Q: An aspartate on a target helix, paired with two binder arginines, marks this site. The target is a nuclear transport factor 2 family protein from Streptomyces, possibly one domain of it.

Target sequence: MSGSNAQLIKDHFAAKARFDRATILNQLTSDAKWWVPISGAQRGIATRPIEGGDTIADILTSTLSTQLYAKERTWTIEYVVADDTVGAAQVKLSTALAESGTPYENTYAYIFRFVDGKIAEIWEHLDTAYAFVLFDSAKTN

Starting 68-residue minibinder: MSVLRYLIERLGDEAREALRDVDEDDLDDEEYEELRRIARSIPYFGDFFKPFLLRAVAEVIRRFRARR

Computed backbone of the complex, before any changes:
């Protein structure tokens, strides 16, 4: 149901903002895939894709999730649209780098694929040129 | 393979130092689960993220040591 999937997207960002593993896990298919930007994979940041609903939920909510970005973070949903199979959201992440406190604000475009009202694929797009300058400064610590 | 052994194998000497003198049986369920989640993440990250994985391990162990 398209309106239901648009709400699923909103609920997903709310769950991410509160580090709610159980809710995130329930929103994902067991074989869900998270497609990071190509340049992220090329720079050896993460594999493409990251696979598994359990793994995705862990990455988003575990102690690892607060090592690059500060725990204090805001996801602002600017646009969301979905039908039964595909959805899209433009969102802004407002936070800081965890170690230095340097402000980080980036706009993300997410494409979601749905199966039976659950997220099966997450395609993540962002200003990688901006992000990698800051990420490079963080990895040297 | 135990979670601590796996972390040392994948993350190397810095993880071995962070986990020094930690008995896996002394970890509470939450600490153990946090380490297991970090371990599950490792195959999906490259060398860039290794410092962040190590910081995550160190943070869990700092909490463990603080409660003893």
């Amino acid at each position: 149901m398209s309106g239901s999937n648009a709400q699923l997207i909103k609920d997903h960002f709310a769950a991410k903002a509160r580090f709610d593993r159980a809710t995130i896990l329930n929103q994902l298919t067991s074989d869900a895939k998270w497609w990071v930007p190509i340049s992220g994979a090329q720079r050896g940041i993460a594999t493409r894709p990251i696979e598994g609903g359990d793994t995705i939920a862990d990455i988003l909510t575990s102690t690892l999730s607060t090592q690059l970005y500060a725990k204090e973070r805001t996801w602002t949903i600017e646009y969301v649209v979905a039908d039964d199979t595909v959805g899209a959201a433009q969102v802004k992440l407002s936070t800081a780098l965890a170690e230095s406190g340097t402000p980080y604000e980036n706009t993300y475009a997410y494409i979601f694929r749905f199966v039976d009202g659950k997220i099966a694929e997450i395609w993540e797009h962002l200003d990688t040129a901006y992000a990698f300058v800051l990420f490079d400064s963080a990895k040297t610590n | 393979m135990s979670v601590l052994r796996y972390l040392i194998e994948r993350l190397g000497d810095e993880a071995r130092e962070a986990l020094r003198d930690v008995d896996e049986d002394d970890l509470d369920d939450e600490e153990y689960e946090e380490l297991r989640r970090i371990a599950r993440s490792i195959p999906y990250f490259g060398d860039f993220f290794k410092p962040f994985l190590l910081r995550a391990v160190a943070e869990v162990i700092r909490r463990f040591r603080a409660r003893r």

What kind of evidence is there?

A: Every structure and change in binding here is computed, and none is measured. Each design is compared with the running best, initially the starting minibinder. Swapped residues are the binder's, and the partners they touch are the target's.

Q: Pro51, in the binder's fourth helix, grazes Lys139. How does Pro51 to Arg affect the bound state?

A: It is predicted to be greatly stabilised, giving a new running best. Arg51 forms a salt bridge with Glu99 and a hydrogen bond to the Phe135 backbone, which may outweigh lying against the like-charged Lys139.

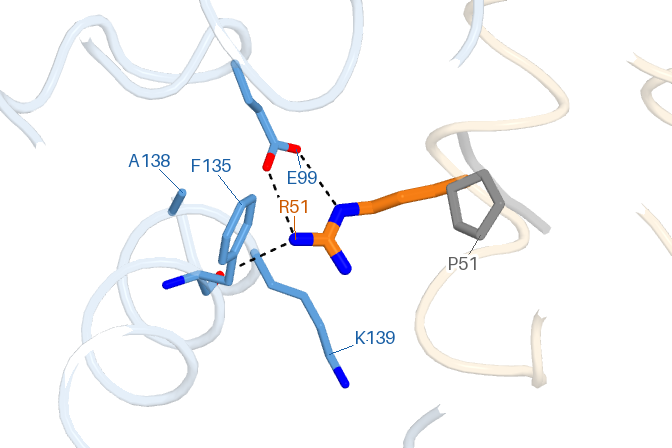
Pro51 to Arg near Glu99, Phe135 and Lys139, with the old side chain gray, the new orange and target residues blue. These views use one predicted model apiece and draw its polar contacts as dashes; a bond that most other predictions lack is treated as absent in the text.

Q: Next come Arg37 to Ala, Phe48 to Tyr and Phe52 to Ala. Arg37 pairs with Asp58 near Arg21, the loop residue Phe48 touches Arg43, Phe132 and Phe135, and Phe52 touches Gln67, Leu68, Glu99 and Phe135. Is this likely to be harmful?

A: No, it is predicted to be beneficial, and all three carry forward. Tyr48 adds a hydrogen bond to Asp136, Ala37 removes a positive charge near Arg21, and Ala52 keeps only Leu68. The binder's Arg51 loses its salt bridge. No one swap can take the credit.

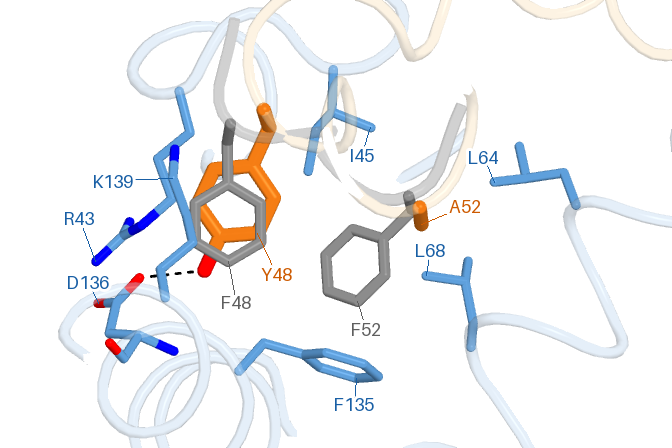
Phe48 to Tyr and Phe52 to Ala near Leu68, Phe135 and Asp136.

Q: Leu53, in the fourth helix, rests against Leu64. Does Leu53 to Trp hold the target more tightly?

A: Seemingly not; its predicted grip loosens sharply. Trp53 still meets Leu64, but the binder's Arg36 and Arg40 each lose a salt bridge, suggesting that the bulky ring shifts the fit.

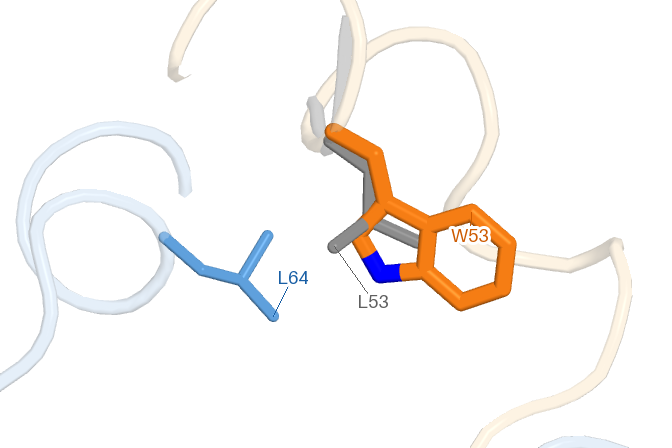
Leu53 to Trp beside Leu64.

Q: Tyr44, in the third helix, nestles against Ala46, Arg48, Ile50 and Ile59, hydrogen bonding to Arg48 and the backbones of Ala46 and Glu51. What does Tyr44 to Trp do to the bound state?

A: It is predicted to be greatly destabilised, with no reliable placement on the target. The larger ring may not fit against this loop.

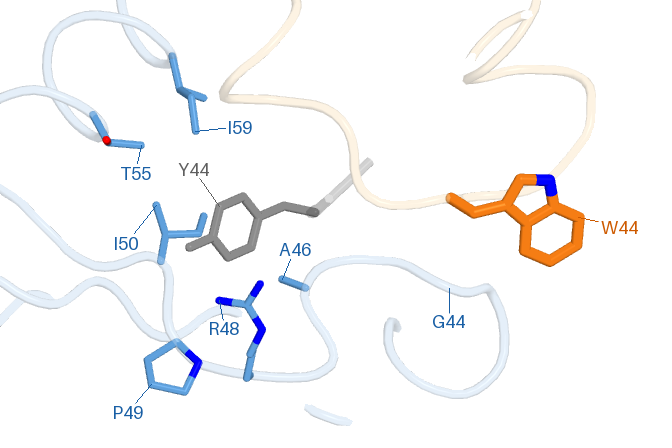
Tyr44 to Trp, laid onto the earlier pose, near Ala46, Arg48 and Ile50.

Q: Arg36 pairs with Asp58 but lies near Arg21. Is Arg36 to Leu likely to hurt?

A: No, it is predicted to be neutral and is not kept. Leu36 makes no lasting contact, so losing an attraction and a repulsion together may even out.

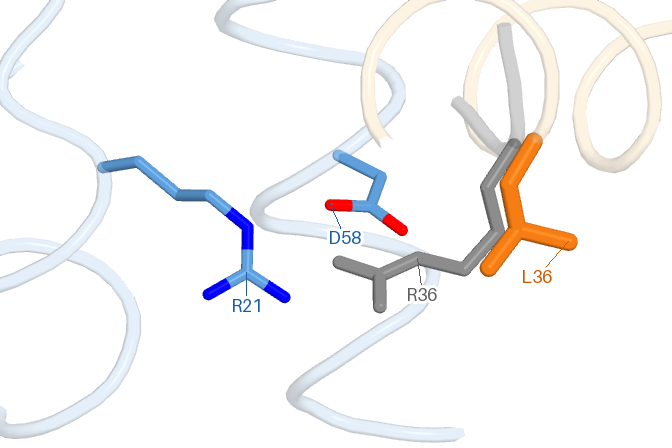
Arg36 to Leu near Arg21 and Asp58.

Q: Arg51 now only brushes Lys139, Thr140 and Asn141. Does Arg51 to Tyr tighten the hold?

A: Seemingly not; the modelled hold is far weaker. Tyr51 leans on Asn141, while the binder's Tyr44 loses Arg48. A rigid ring here may disturb the wider fit.

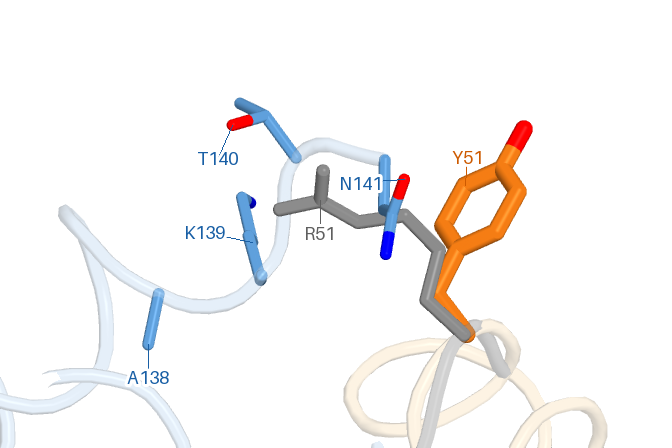
Arg51 to Tyr beside Lys139, Thr140 and Asn141.

Q: How does giving up those same light contacts with Arg51 to Pro affect the bound state?

A: It is predicted to be about unaltered, so Arg51 stays. Pro51 has no steady partner. Arginine's earlier advantage may have faded along with its Glu99 salt bridge.

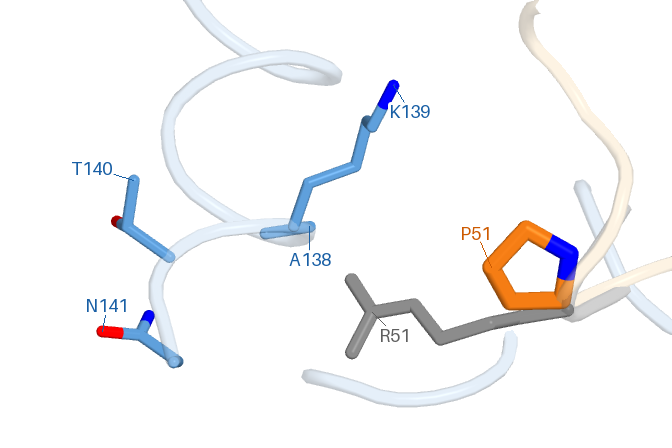
Arg51 to Pro beside Lys139, Thr140 and Asn141.

Q: Ile38, in the third helix, just reaches Thr63. Is Ile38 to Leu likely to be harmful?

A: No, it is predicted to help, and becomes the running best. Leu38 settles against Leu64. Branching farther from the backbone probably lets it reach this hydrophobic partner.

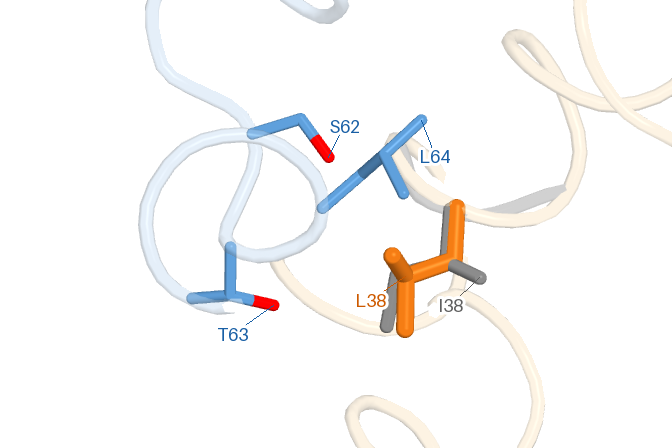
Ile38 to Leu near Thr63 and Leu64.

Q: Consider Leu38 to Ile, Tyr48 to Phe and Arg65 to Leu. Leu38 touches Leu64, Tyr48 bonds to Asp136, and Arg65 has no regular partner. Is the grip tighter?

A: Seemingly not; the computed grip stays similar, and none is kept. Ile38 skims Ser62 and Thr63, Phe48 loses Asp136 but gains a backbone hydrogen bond to Asn141, and Leu65 stays out of contact. Losses and gains may offset each other.

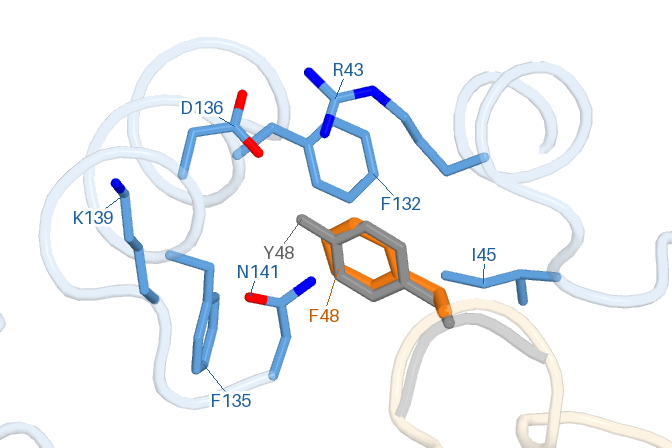
Tyr48 to Phe near Phe135, Asp136 and Asn141.

Q: Tyr44 still lies against Ala46, Arg48, Ile50 and Ile59. What does Tyr44 to Phe do to the bound state?

A: It is predicted to be strongly destabilised, and the pose becomes uncertain. Only the hydroxyl is removed, which suggests it matters, although the running best shows no hydrogen bond from it.

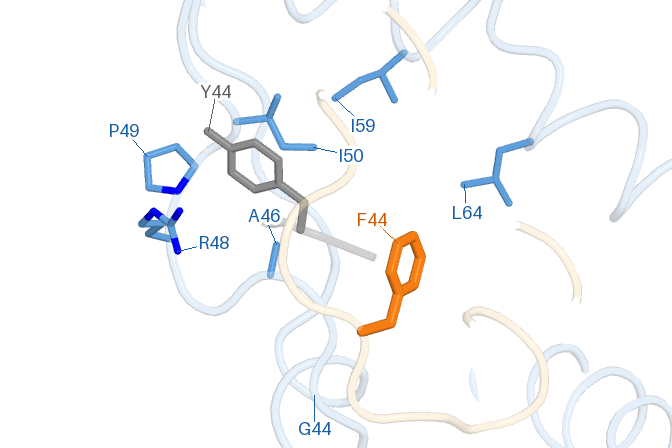
Tyr44 to Phe, laid onto the earlier pose, near Ala46, Arg48 and Ile50.

Q: Leu38 and Leu53 both touch Leu64, and Asp47 grazes Gly44. Are Leu38 to Glu, Asp47 to Leu and Leu53 to Ile likely to do harm together?

A: Yes, severe harm is predicted, with no dependable pose. A charge beside Leu64 is a plausible cause, but the swaps cannot be separated.

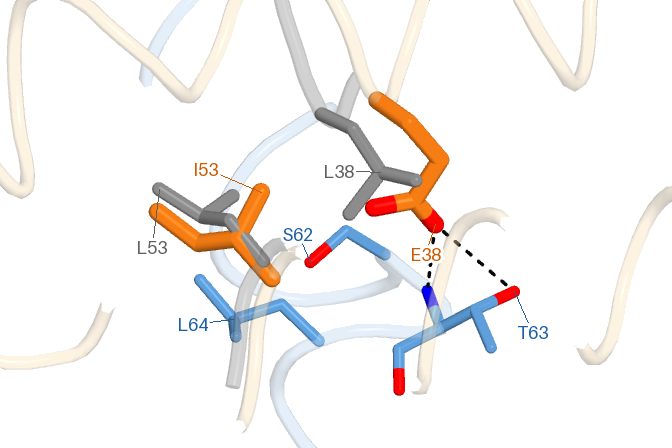
Leu38 to Glu and Leu53 to Ile near Thr63 and Leu64.

Q: Glu31, in the third helix, has no steady target contact. Does Glu31 to Asp hold on more tightly?

A: Seemingly not; the predicted hold is similar, so Glu31 remains. Asp31 keeps the charge and also stays clear of the target, which probably explains the indifference.

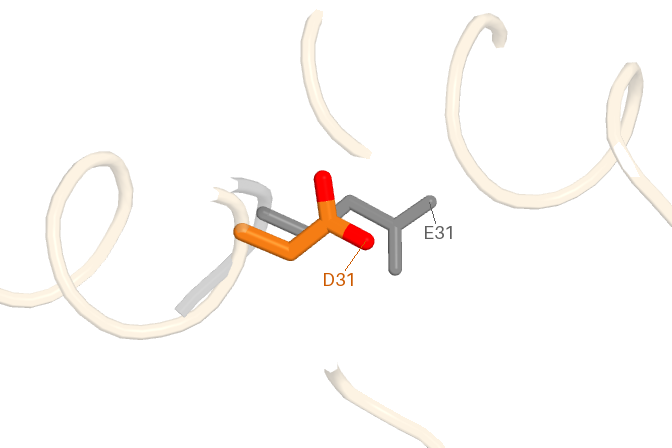
Glu31 to Asp, with no target residue close enough to draw.

Q: How does Tyr44 to Asp, replacing the ring against Ile50 and Ile59, affect the bound state?

A: It is predicted to be heavily destabilised, with no trustworthy arrangement. A short, charged side chain probably cannot cover those isoleucines.

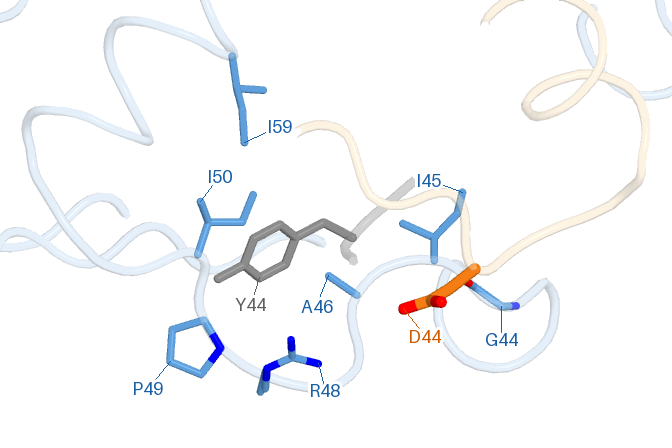
Tyr44 to Asp, laid onto the earlier pose, near Arg48, Ile50 and Ile59.

Q: Is Leu53 to Phe, at the contact with Leu64, likely to be harmful?

A: Yes, it is predicted to be very harmful, and the binder's position is unresolved. As with tryptophan, an aromatic ring may crowd a space suited to leucine.

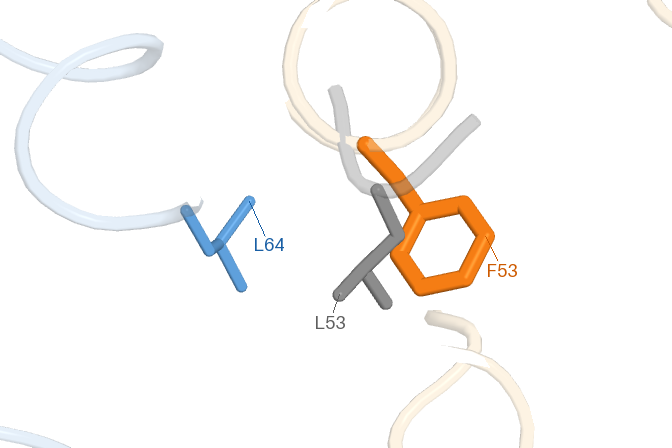
Leu53 to Phe beside Leu64.

Q: Ala37 touches Asp58 and Ser62, Arg51 touches Asn141, and Ala52 touches Leu68. Do Ala37 to Arg, Arg51 to Pro and Ala52 to Phe together tighten the grip?

A: Seemingly not; the modelled grip is similar, and the running best stands. Arg37 bonds to Thr61 but lies against Arg21, Pro51 meets Lys139, and Phe52 spreads onto Gln67, Ala138 and Lys139. Since all three restore starting residues, Tyr48 and Leu38 appear able to sustain the gain.

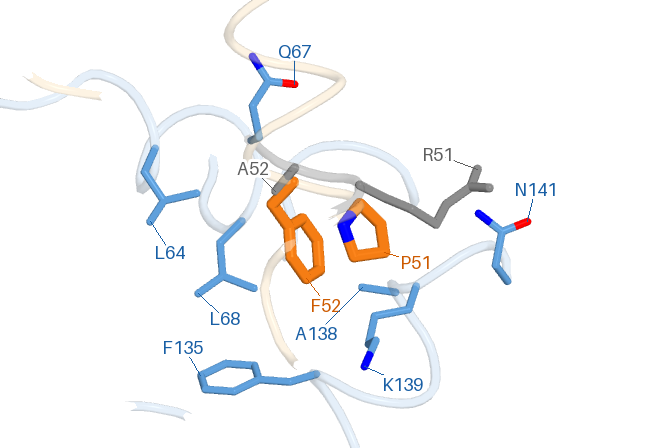
Ala52 to Phe and Arg51 to Pro near Gln67, Leu68 and Lys139.

Q: Leu38 meets Leu64, Arg40 pairs with Asp54 and Asp58, and Tyr48 bonds to Asp136. What do Leu38 to Met, Arg40 to Met and Tyr48 to Phe do to the bound state?

A: It is predicted to be greatly destabilised, without a convincing pose. Removing Arg40's salt bridges could be costly, though that swap is never tested alone.

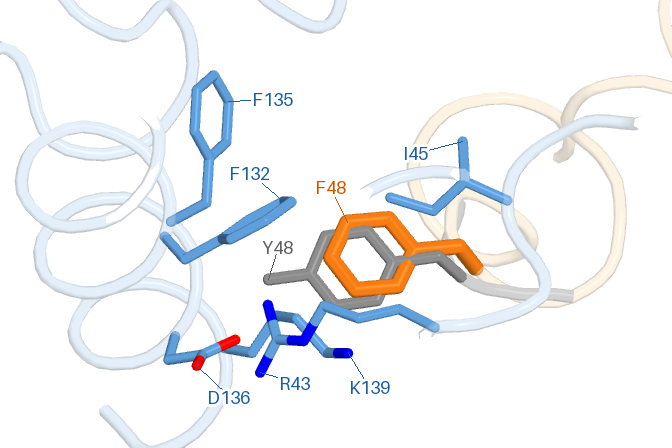
Tyr48 to Phe near Arg43, Phe135 and Asp136.

Q: Tyr48 bonds to both the side chain and backbone of Asp136. Is Tyr48 to Phe alone likely to hurt?

A: Yes, it is predicted to be harmful. Phe48 keeps Arg43, Ile45, Phe132 and Phe135 but loses Asp136 and Lys139. The hydroxyl probably helps, although other swaps apparently masked its loss in the design with Ile38 and Leu65.

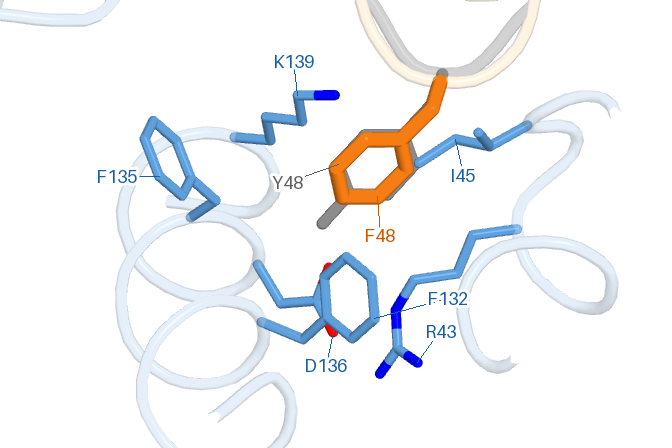
Tyr48 to Phe near Phe132, Phe135 and Asp136.

Q: Does Leu38 to Lys, at the contact with Leu64, hold the target more tightly?

A: Seemingly not; the predicted grip loosens drastically, and no pose is reliable. As suspected with glutamate, a charge probably suits this hydrophobic spot poorly.

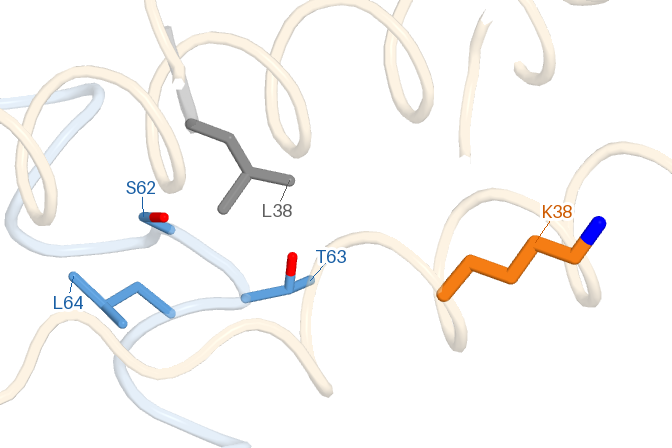
Leu38 to Lys, laid onto the earlier pose, near Thr63 and Leu64.

Q: Ala37 sits against Asp58 and Ser62. How does Ala37 to Tyr affect the bound state?

A: It is predicted to be greatly destabilised. Tyr37 keeps both partners and adds a hydrogen bond to Arg21, while the binder's Tyr48 loses its bond to the Asp136 backbone. The contacts do not explain so large a drop, and arginine's earlier fit argues against size alone.

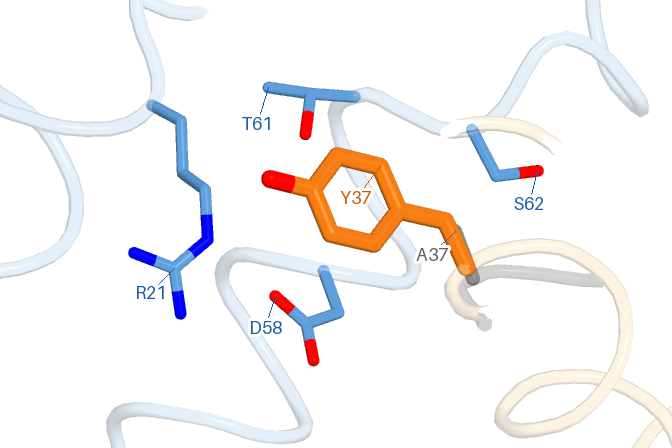
Ala37 to Tyr near Arg21, Asp58 and Ser62.

Q: Which design is best overall?

A: The one combining Arg37 to Ala, Ile38 to Leu, Phe48 to Tyr, Pro51 to Arg and Phe52 to Ala. It is predicted to bind far better than the start, with a confidently modelled interface.

Final sequence: MSVLRYLIERLGDEAREALRDVDEDDLDDEEYEELRALARSIPYFGDYFKRALLRAVAEVIRRFRARR

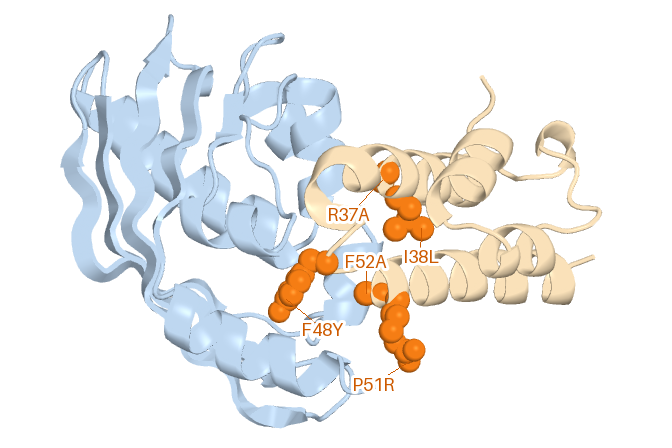
The final complex, with the target pale blue, the binder pale orange and side chains that differ from the start as orange spheres.

Q: What does this target want from a binder?

A: The predictions favor tyrosine at binder position 44, against the target's Ala46, Arg48, Ile50 and Ile59, and at position 48, against Phe132 and Phe135 with a hydrogen bond to Asp136. They favor leucines at 38 and 53 around the target's Leu64 and, less certainly, arginine at 40 facing Asp54 and Asp58. Binder positions 31, 36 and 52 appear more forgiving, and 51 accepts arginine or proline in the later designs. They argue against charge at 38, aromatic rings at 53, tyrosine at 37 or 51, and replacing the binder's Tyr44, even with phenylalanine.